Recognizing a sheet edge and its polar face on a DUF481 domain-containing protein

An exposed β-sheet edge poses two chemical problems. Its backbone offers hydrogen bonds that a partner must meet in register, while the adjoining face presents a mixture of charged, polar and nonpolar side chains. The target here, a DUF481 domain-containing protein from Octadecabacter, presented both to a 65-residue minibinder. All structures and outcomes described are computed predictions, untested by experiment.

Target sequence: MGYYDGTNGYEITLSYQYSENDSTVDEDSLLYDLEYTRDFGAAYYGFAKLQGTIESIPFDTSDNFLGFGVGYKIYDTRDIQWSVQGGVGYRVADLDTVSDLNEGALSLSSNYSNQINETLAITNDTDIIGSESDTVVYNDLGFNVSMTETLALRTSLVTEYHTDPAPGKDDTDNAFGVSLVYNFN

Starting binder: ERRVYVAQFRFVFETDDGTRYVLITVIIIEDEDGKPTLRIHVVISTNEDFAARVLLRLRRAEERR

This is the structural model for those sequences.
Amino acid sequence: MGYYDGTNGYEITLSYQYSENDSTVDEDSLLYDLEYTRDFGAAYYGFAKLQGTIESIPFDTSDNFLGFGVGYKIYDTRDIQWSVQGGVGYRVADLDTVSDLNEGALSLSSNYSNQINETLAITNDTDIIGSESDTVVYNDLGFNVSMTETLALRTSLVTEYHTDPAPGKDDTDNAFGVSLVYNFN
Amino acid sequence: ERRVYVAQFRFVFETDDGTRYVLITVIIIEDEDGKPTLRIHVVISTNEDFAARVLLRLRRAEERR
């Protein structure tokens, strides 16, 4: 959910996942993302964000980030939107790995959207959060195709990289996603 | 009020390079006029938890359009 009054922006994202397999809970997690932005000048903005995950399977864990900084709108047109932002913040995590993490962090982001023509749009979202214990790089490369007035397709390649992943975890995760939307009218 | 129907599928494939997970969500939404919208989301990954996060991102992106 988002709201923008011409100067101030507010974004709220809440996402809950619950999954059972043969009467055993496989997934029970909450993802949240709260963001406030305030424009100053023609292309600059300040931001504050609070984001994280809270999970209960297999162990109770949480990973929270509170950060703030500034952003710059490289493009802000009807067809092209591209902004970059950088800031500092705190990461507070309980990963059930031995001890809780409380550390300062740096944040860099790039958000790109380009409506190339009536049928094709390209998006790329990159987020980097660097801290002493780990640096996380996230990338979502997407293609939106409006095949007809009633049929749309999106494909996404999503990559997440950790310089120092949690025990038992790979340093790189990839996922390929496809979404198809059809309106029967 | 709208009616929403959701079906979810999970497939596991073993390959020489490891396990791959395919998560599928099929959503049918009927508006007040009974006119349906079909949404299908498919995610493939070697990490099931990551696939689930990406699947959710795809569903949310379509909900905002």
């Amino acid at each position: 959910m988002g709201y923008y009054d011409g100067t101030n922006g507010y974004e709220i994202t809440l996402s809950y996942q619950y999954s059972e397999n043969d009467s055993t809970v496989d997934e029970d997690s909450l993802l949240y993302d709260l963001e406030y932005t305030r424009d100053f000048g023609a292309a600059y903005y300040g931001f504050a964000k609070l984001q994280g995950t809270i999970e209960s399977i297999p162990f109770d864990t949480s990973d929270n980030f509170l950060g703030f900084g500034v952003g710059y709108k490289i493009y802000d047109t009807r067809d092209i939107q591209w902004s970059v932002q950088g800031g500092v913040g705190y990461r507070v995590a309980d990963l059930d790995t031995v001890s809780d993490l409380n550390e300062g962090a740096l944040s860099l982001s790039s958000n790109y959207s380009n409506q190339i023509n009536e049928t094709l749009a390209i998006t790329n979202d990159t987020d980097i959060i660097g801290s002493e214990s780990d640096t996380v790089v996230y990338n979502d490369l997407g293609f939106n195709v409006s095949m007809t007035e009633t049929l749309a397709l999106r494909t996404s390649l999503v990559t997440e990289y950790h310089t120092d992943p949690a025990p038992g975890k790979d340093d790189t995760d990839n996922a390929f996603g496809v979404s198809l939307v059809y309106n029967f009218n | 009020e709208r009616r929403v129907y959701v079906a979810q599928f999970r497939f596991v494939f073993e390959t020489d390079d490891g396990t791959r997970y395919v998560l599928i969500t099929v959503i049918i939404i009927e508006d007040e006029d009974g006119k349906p919208t079909l949404r299908i989301h498919v995610v493939i990954s070697t990490n099931e938890d990551f696939a689930a996060r990406v699947l959710l991102r795809l569903r949310r992106a379509e909900e905002r359009r």

The binder's third strand paired with the target edge from F176 to F184, and its helix lay across the sheet. Each mutant was made from, and compared with, the baseline, meaning the best design up to that point. Edited positions always belong to the binder.

The first mutant combined T to W at position 37, L to V at 38, V to F at 42 and R to M at 57. On the strand, T37 had hydrogen-bonded to target N183, and L38 and V42 had paired with target Y182 and V178. Helical R57 had bonded to target Y138 and D140. The mutant came out far behind in the prediction and could not be placed reliably. Disturbed strand pairing was one possible cause.

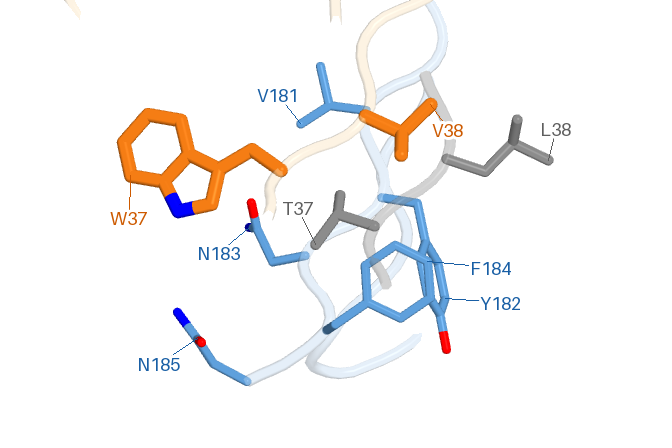
L to V at 38 and T to W at 37 near target Y182 and N183, with old side chains gray, new ones orange and target residues blue. Only one of the repeated predictions is pictured each time, with dashes for its possible hydrogen bonds; some don't hold up in repeat predictions, and the text doesn't count them.

T to Q at position 37 came with R to Y at helix position 60, replacing residues that touched target N183 and T13, respectively. The score was essentially unchanged, and the baseline stayed. Q37 preserved the hydrogen bond, while Y60 lay against target L31, apparently an even trade.

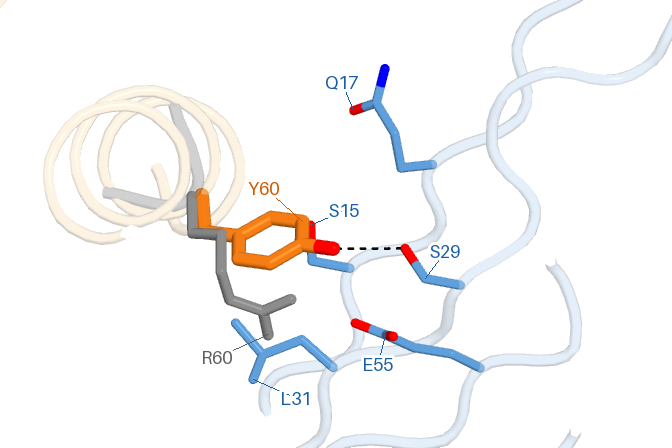
R to Y at 60 near target S15 and L31, with the old binder overlaid on the new pose.

A to R at position 7 was paired with R to A at 60. A7, on the first strand, had no lasting target contact, whereas R60 rested on target T13. The modelled interface improved, and both edits were carried forward. R7 found no steady partner, A60 only grazed the sheet, and binder R57 lost its polar bonds, so the contacts did not explain the gain.

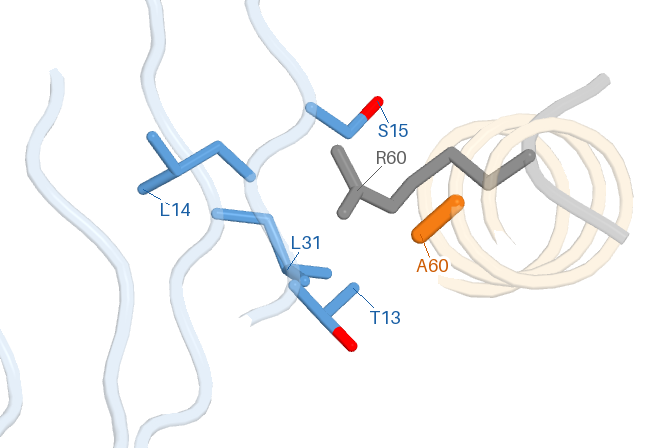
R to A at 60 beside target T13, S15 and L31.

The next mutant carried L to H at position 38, R to Y at 53, A to S at 60 and R to N at 65. L38 had paired with target Y182, R53 had formed a salt bridge with target E160, A60 had skimmed the sheet, and terminal R65 had sat near target R154. The calculation strongly disfavored it, giving no dependable pose. A more polar strand residue or the missing salt bridge may have contributed.

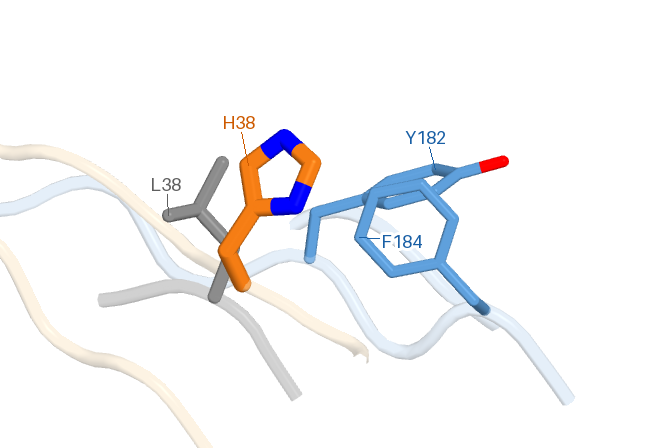
L to H at 38 near target Y182 and F184, with the mutant overlaid on the baseline pose.

Four helix edits came together: F to N at position 50, R to L at 59, A to Q at 60 and R to V at 64. F50 had covered target V158 to E160 and D173 to A175, R59 had bonded to target Y16 and Q17, and the others had lain by target T13. This mutant was far inferior by the score, and its placement was uncertain. Loss of the broad aromatic contact was a plausible cause, though not an isolated one.

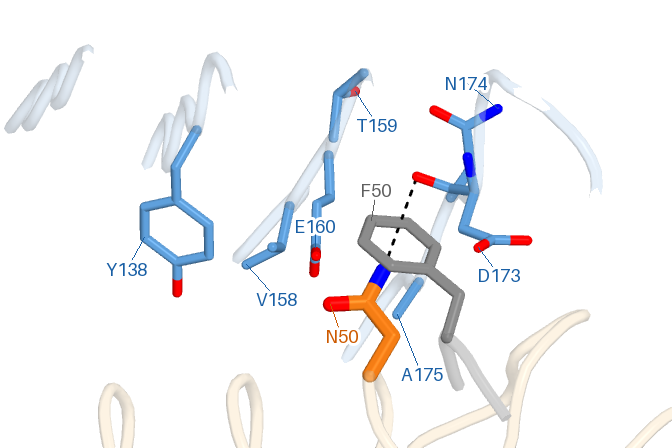
F to N at 50 near target V158, E160, D173 and A175.

L to M at position 56 and R to Q at 59 altered two helix residues touching target Q17. The prediction stayed level, and neither was kept. M56 reached additionally to target S29 and L30, perhaps offsetting the hydrogen bonds lost at 59.

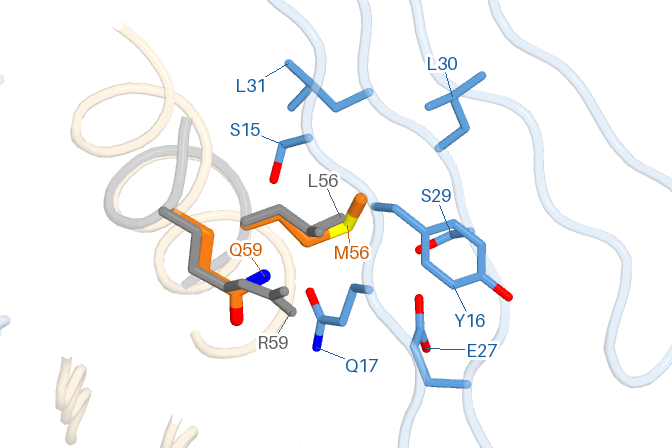
L to M at 56 and R to Q at 59 around target Y16, Q17 and L31.

V to E at position 42 accompanied L to F at 56. V42 had paired with target V178, and L56 had leaned on target Q17 and L31. The modelled interface deteriorated sharply, and no trustworthy arrangement emerged. A carboxylate on the pairing strand may have been costly to shield from water.

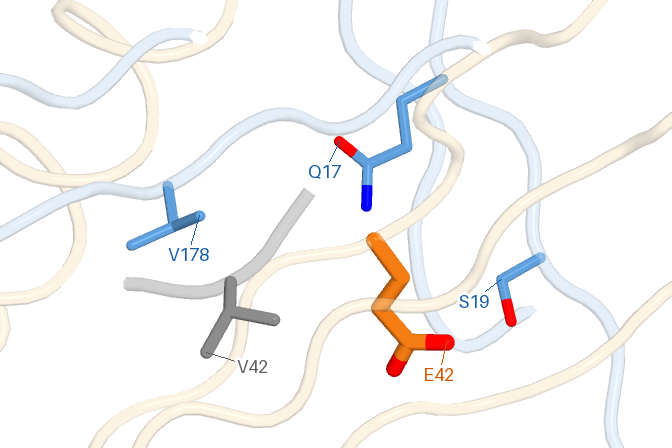
V to E at 42 near target Q17, S19 and V178, with the mutant overlaid on the baseline pose.

L to F at position 56 was then combined with L to V at 38, the backbone partner of target Y182. This mutant came out behind. V38 kept its pairing and F56 contacted target Q17, S29 and L31, leaving no evident cause. The milder loss did suggest that binder E42 had contributed to the preceding collapse.

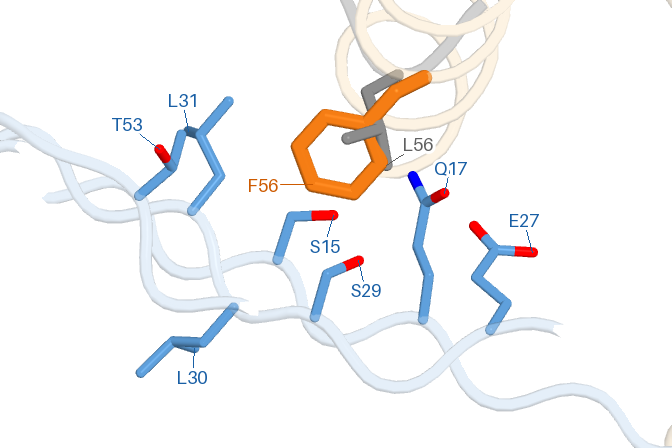
L to F at 56 beside target Q17, S29 and L31.

P to I at position 36 and E to D at 62 replaced a strand residue paired with target F184 and a helix residue resting on target V181. The calculation showed no clear preference, so the baseline stood. D62 nearly lost contact, but I36 retained both pairing and packing, suggesting that proline was dispensable.

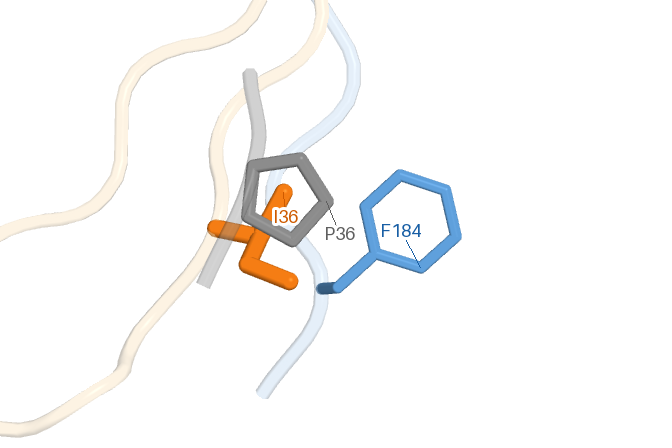
P to I at 36 against target F184.

Another mutant joined F to I at position 50, L to M at 56, E to V at 63 and R to K at 65. F50 had spanned two target strands, while the others had lain by target Q17, S15 and R154, respectively. It fell far behind in the prediction. Although M56 and V63 found contacts, I50 retained only target E160 and D173. Isoleucine probably could not cover the ring's footprint, though the other edits may have mattered.

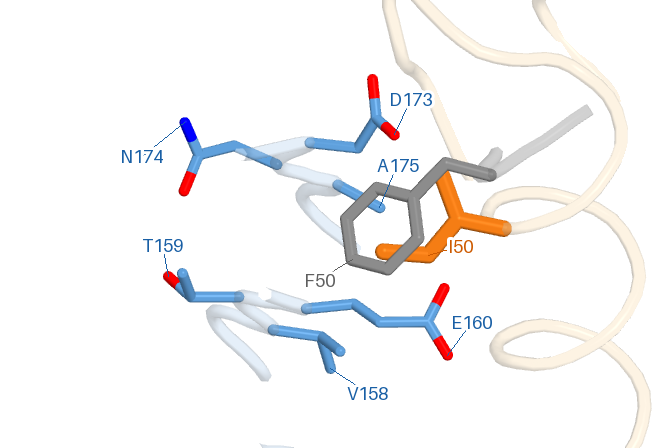
F to I at 50 near target V158 to E160 and D173 to A175.

L to A at position 56 and L to R at 58 removed helix leucines that had touched target Q17 and L31, and target G177, respectively. The mutant was superior by the score and became the baseline. A56 still met target Q17, and R58 reached target S179 and R154. Its longer reach may have outweighed the nearby like charge, but neither edit was tried alone.

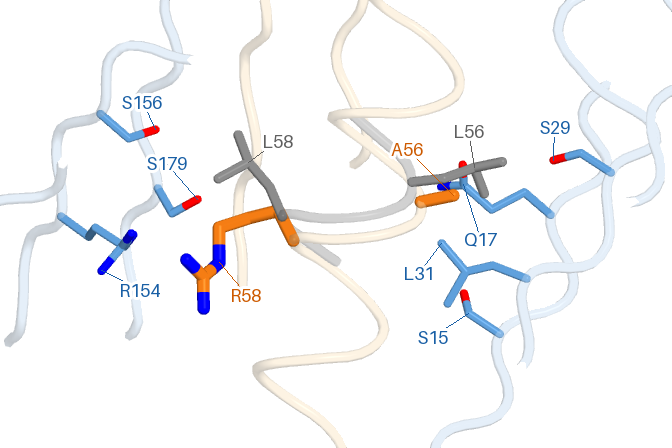
L to A at 56 and L to R at 58 with target Q17, R154 and S179.

H to N at strand position 41 came with A to R at 56, whose old partners were target S179 and Q17. The score held steady, as did the baseline. N41 conserved the hydrogen bond, and R56 formed salt bridges with target E27 and E55. Binder R64 lost its bridge to target E11, possibly cancelling the benefit.

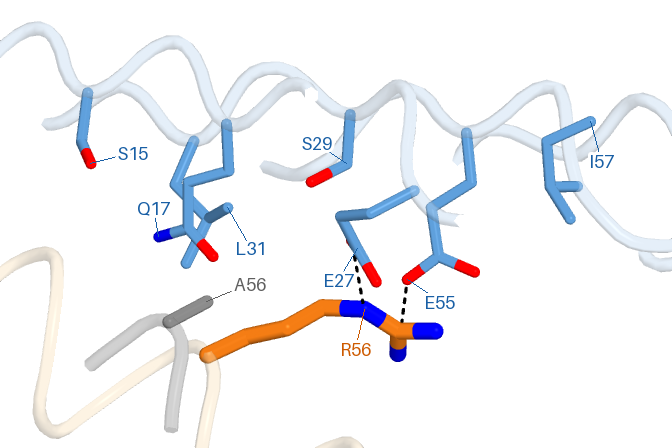
A to R at 56 near target Q17, E27 and E55.

Next came N to R at loop position 47, R to D at 57, R to H at 58 and E to L at 62. The old residues had touched target D173, Y138, R154 and V181, respectively. The result was about even and was not adopted. In a shifted pose, R47 bridged target E160 and D173, and H58 bonded to target S156 and S179. These gains were perhaps offset as D57 neared acidic target D140 and binder R53 lost its salt bridge.

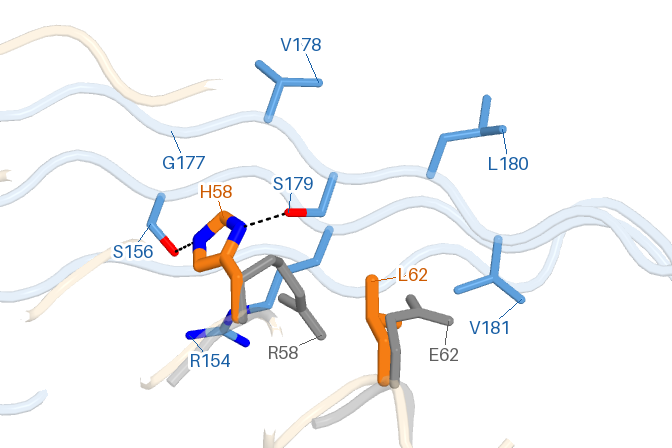
R to H at 58 and E to L at 62 near target R154, S156, S179 and V181, with the old binder overlaid on the new pose.

I to V at position 44, opposite target F176, was combined with A to R at 56, beside target Q17. The modelled interface neither improved nor deteriorated appreciably, and both edits were dropped. V44 kept the backbone pairing, apparently a conservative exchange, while R56 bridged target E55 without net gain.

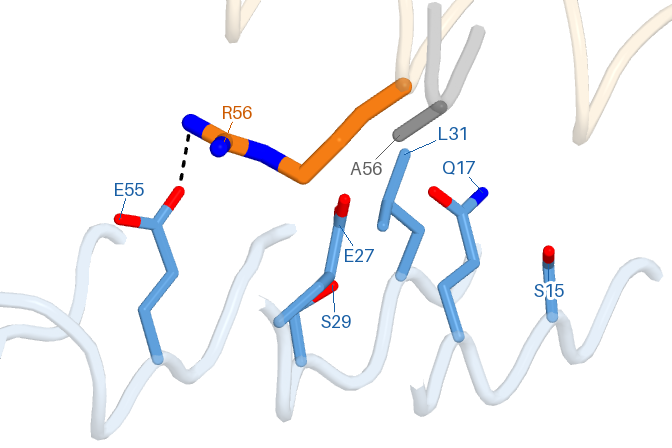
A to R at 56 beside target Q17, L31 and E55.

Q to N at position 8 and A to L at 60 changed residues that had brushed the target near Q17 and T13, respectively. The calculation disfavored the pair, although N8 gained hydrogen bonds to target S19, N21 and E27. L60 pressed on target T13 and binder A56 left target Q17, so the added bulk may have unsettled the helix.

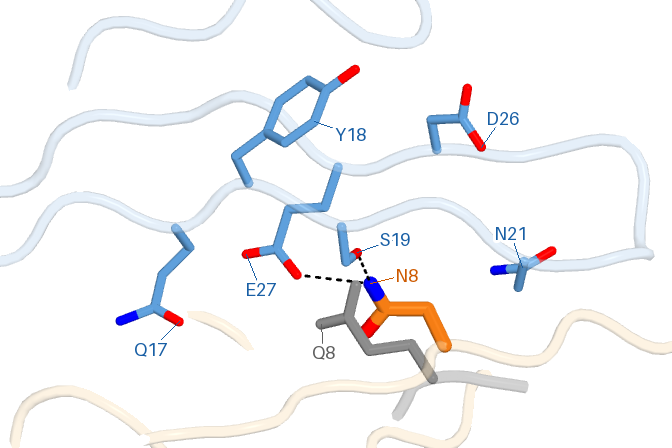
Q to N at 8 near target S19, N21 and E27.

K to R at position 35, a strand site lacking a steady partner, accompanied A to R at 56, next to target Q17. The prediction was comparable to the baseline, which remained. R35 hardly reached target F184, and the bridge from R56 to target E55 again seemed insufficient.

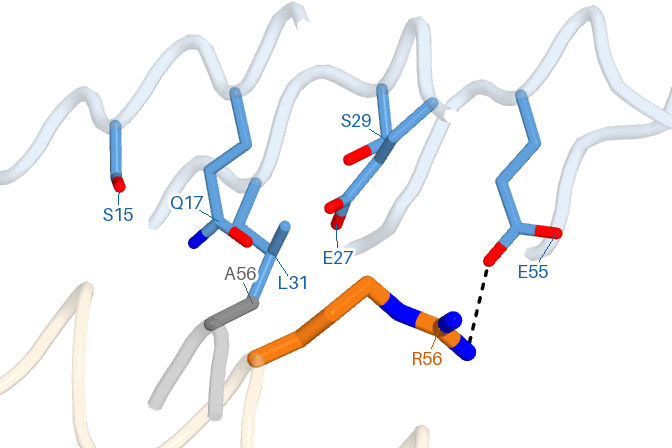
A to R at 56 among target Q17, E27 and E55.

R to N at position 53 and A to R at 60 replaced the salt-bridge partner of target E160 and a light contact near target T13. The mutant was far inferior by the score. N53 made no lasting contact, R60 rested on target T13, and binder residues 56 to 58 each lost packing. Lost charge pairing and added bulk may both have loosened the helix.

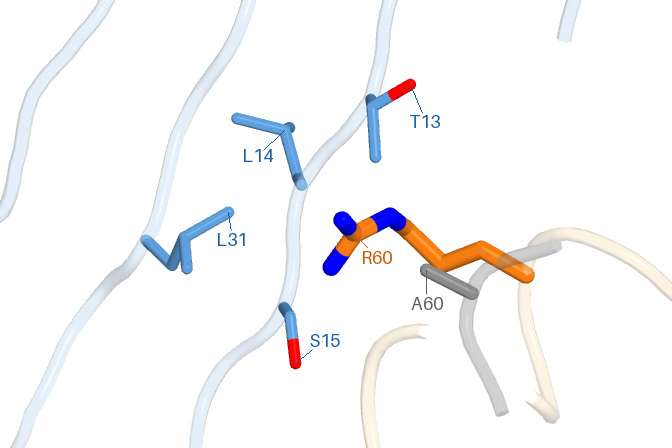
A to R at 60 near target T13, L14, S15 and L31.

P to V at position 36, H to N at 41, A to R at 52 and A to R at 56 were made together. The old residues had contacted target F184, S179, E27 and Q17, respectively. This mutant came out ahead and was kept. V36 and N41 preserved their contacts, R52 engaged target E27 and the backbone of target D26, and R56 bridged target E27 and E55. Since N41 with R56 had been neutral, the gain appeared to require V36 or R52, with the added charge pairing of R52 the likelier explanation.

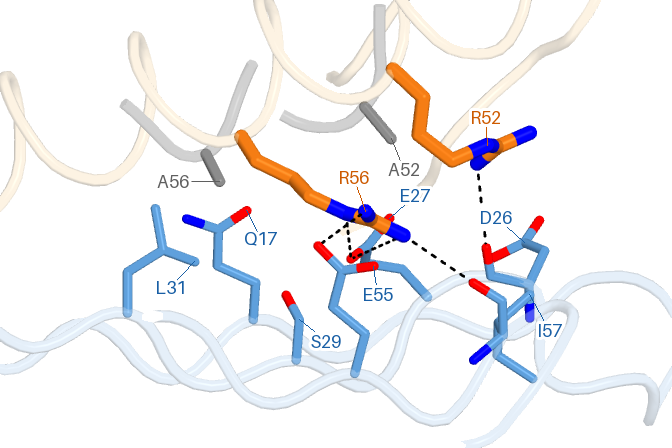
A to R at 52 and at 56 near target D26, E27, E55 and I57.

That mutant was the best overall and stood far ahead of the start in the prediction, with a confidently modelled interface. It carried R7, V36, N41, R52, R56, R58 and A60.

Final binder: ERRVYVRQFRFVFETDDGTRYVLITVIIIEDEDGKVTLRINVVISTNEDFARRVLRRRRAAEERR

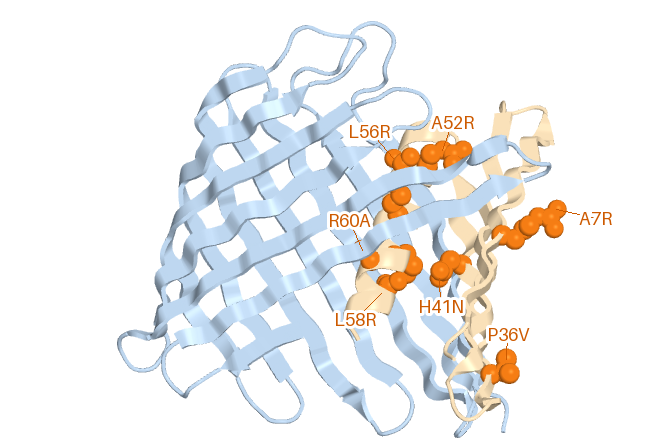
The final complex, with the target pale blue, the binder pale orange and side chains differing from the start as orange spheres.

The predictions favored a binder whose positions 36, 38, 40, 42 and 44 paired with the target edge and bore nonpolar side chains, with hydrogen-bonding residues at 37 and 41. On the helix, they favored an aromatic ring at 50, arginine at 53 for target E160, and arginines at 52 and 56 together for the acidic patch of target E27 and E55. Arginine at 58 and alanine at 60 belonged to improved mutants, although tyrosine at 60 had matched the original arginine. The changes to avoid, all inferred from combined edits, were replacing binder L38, F50 or R53 and putting charge or bulk at position 42.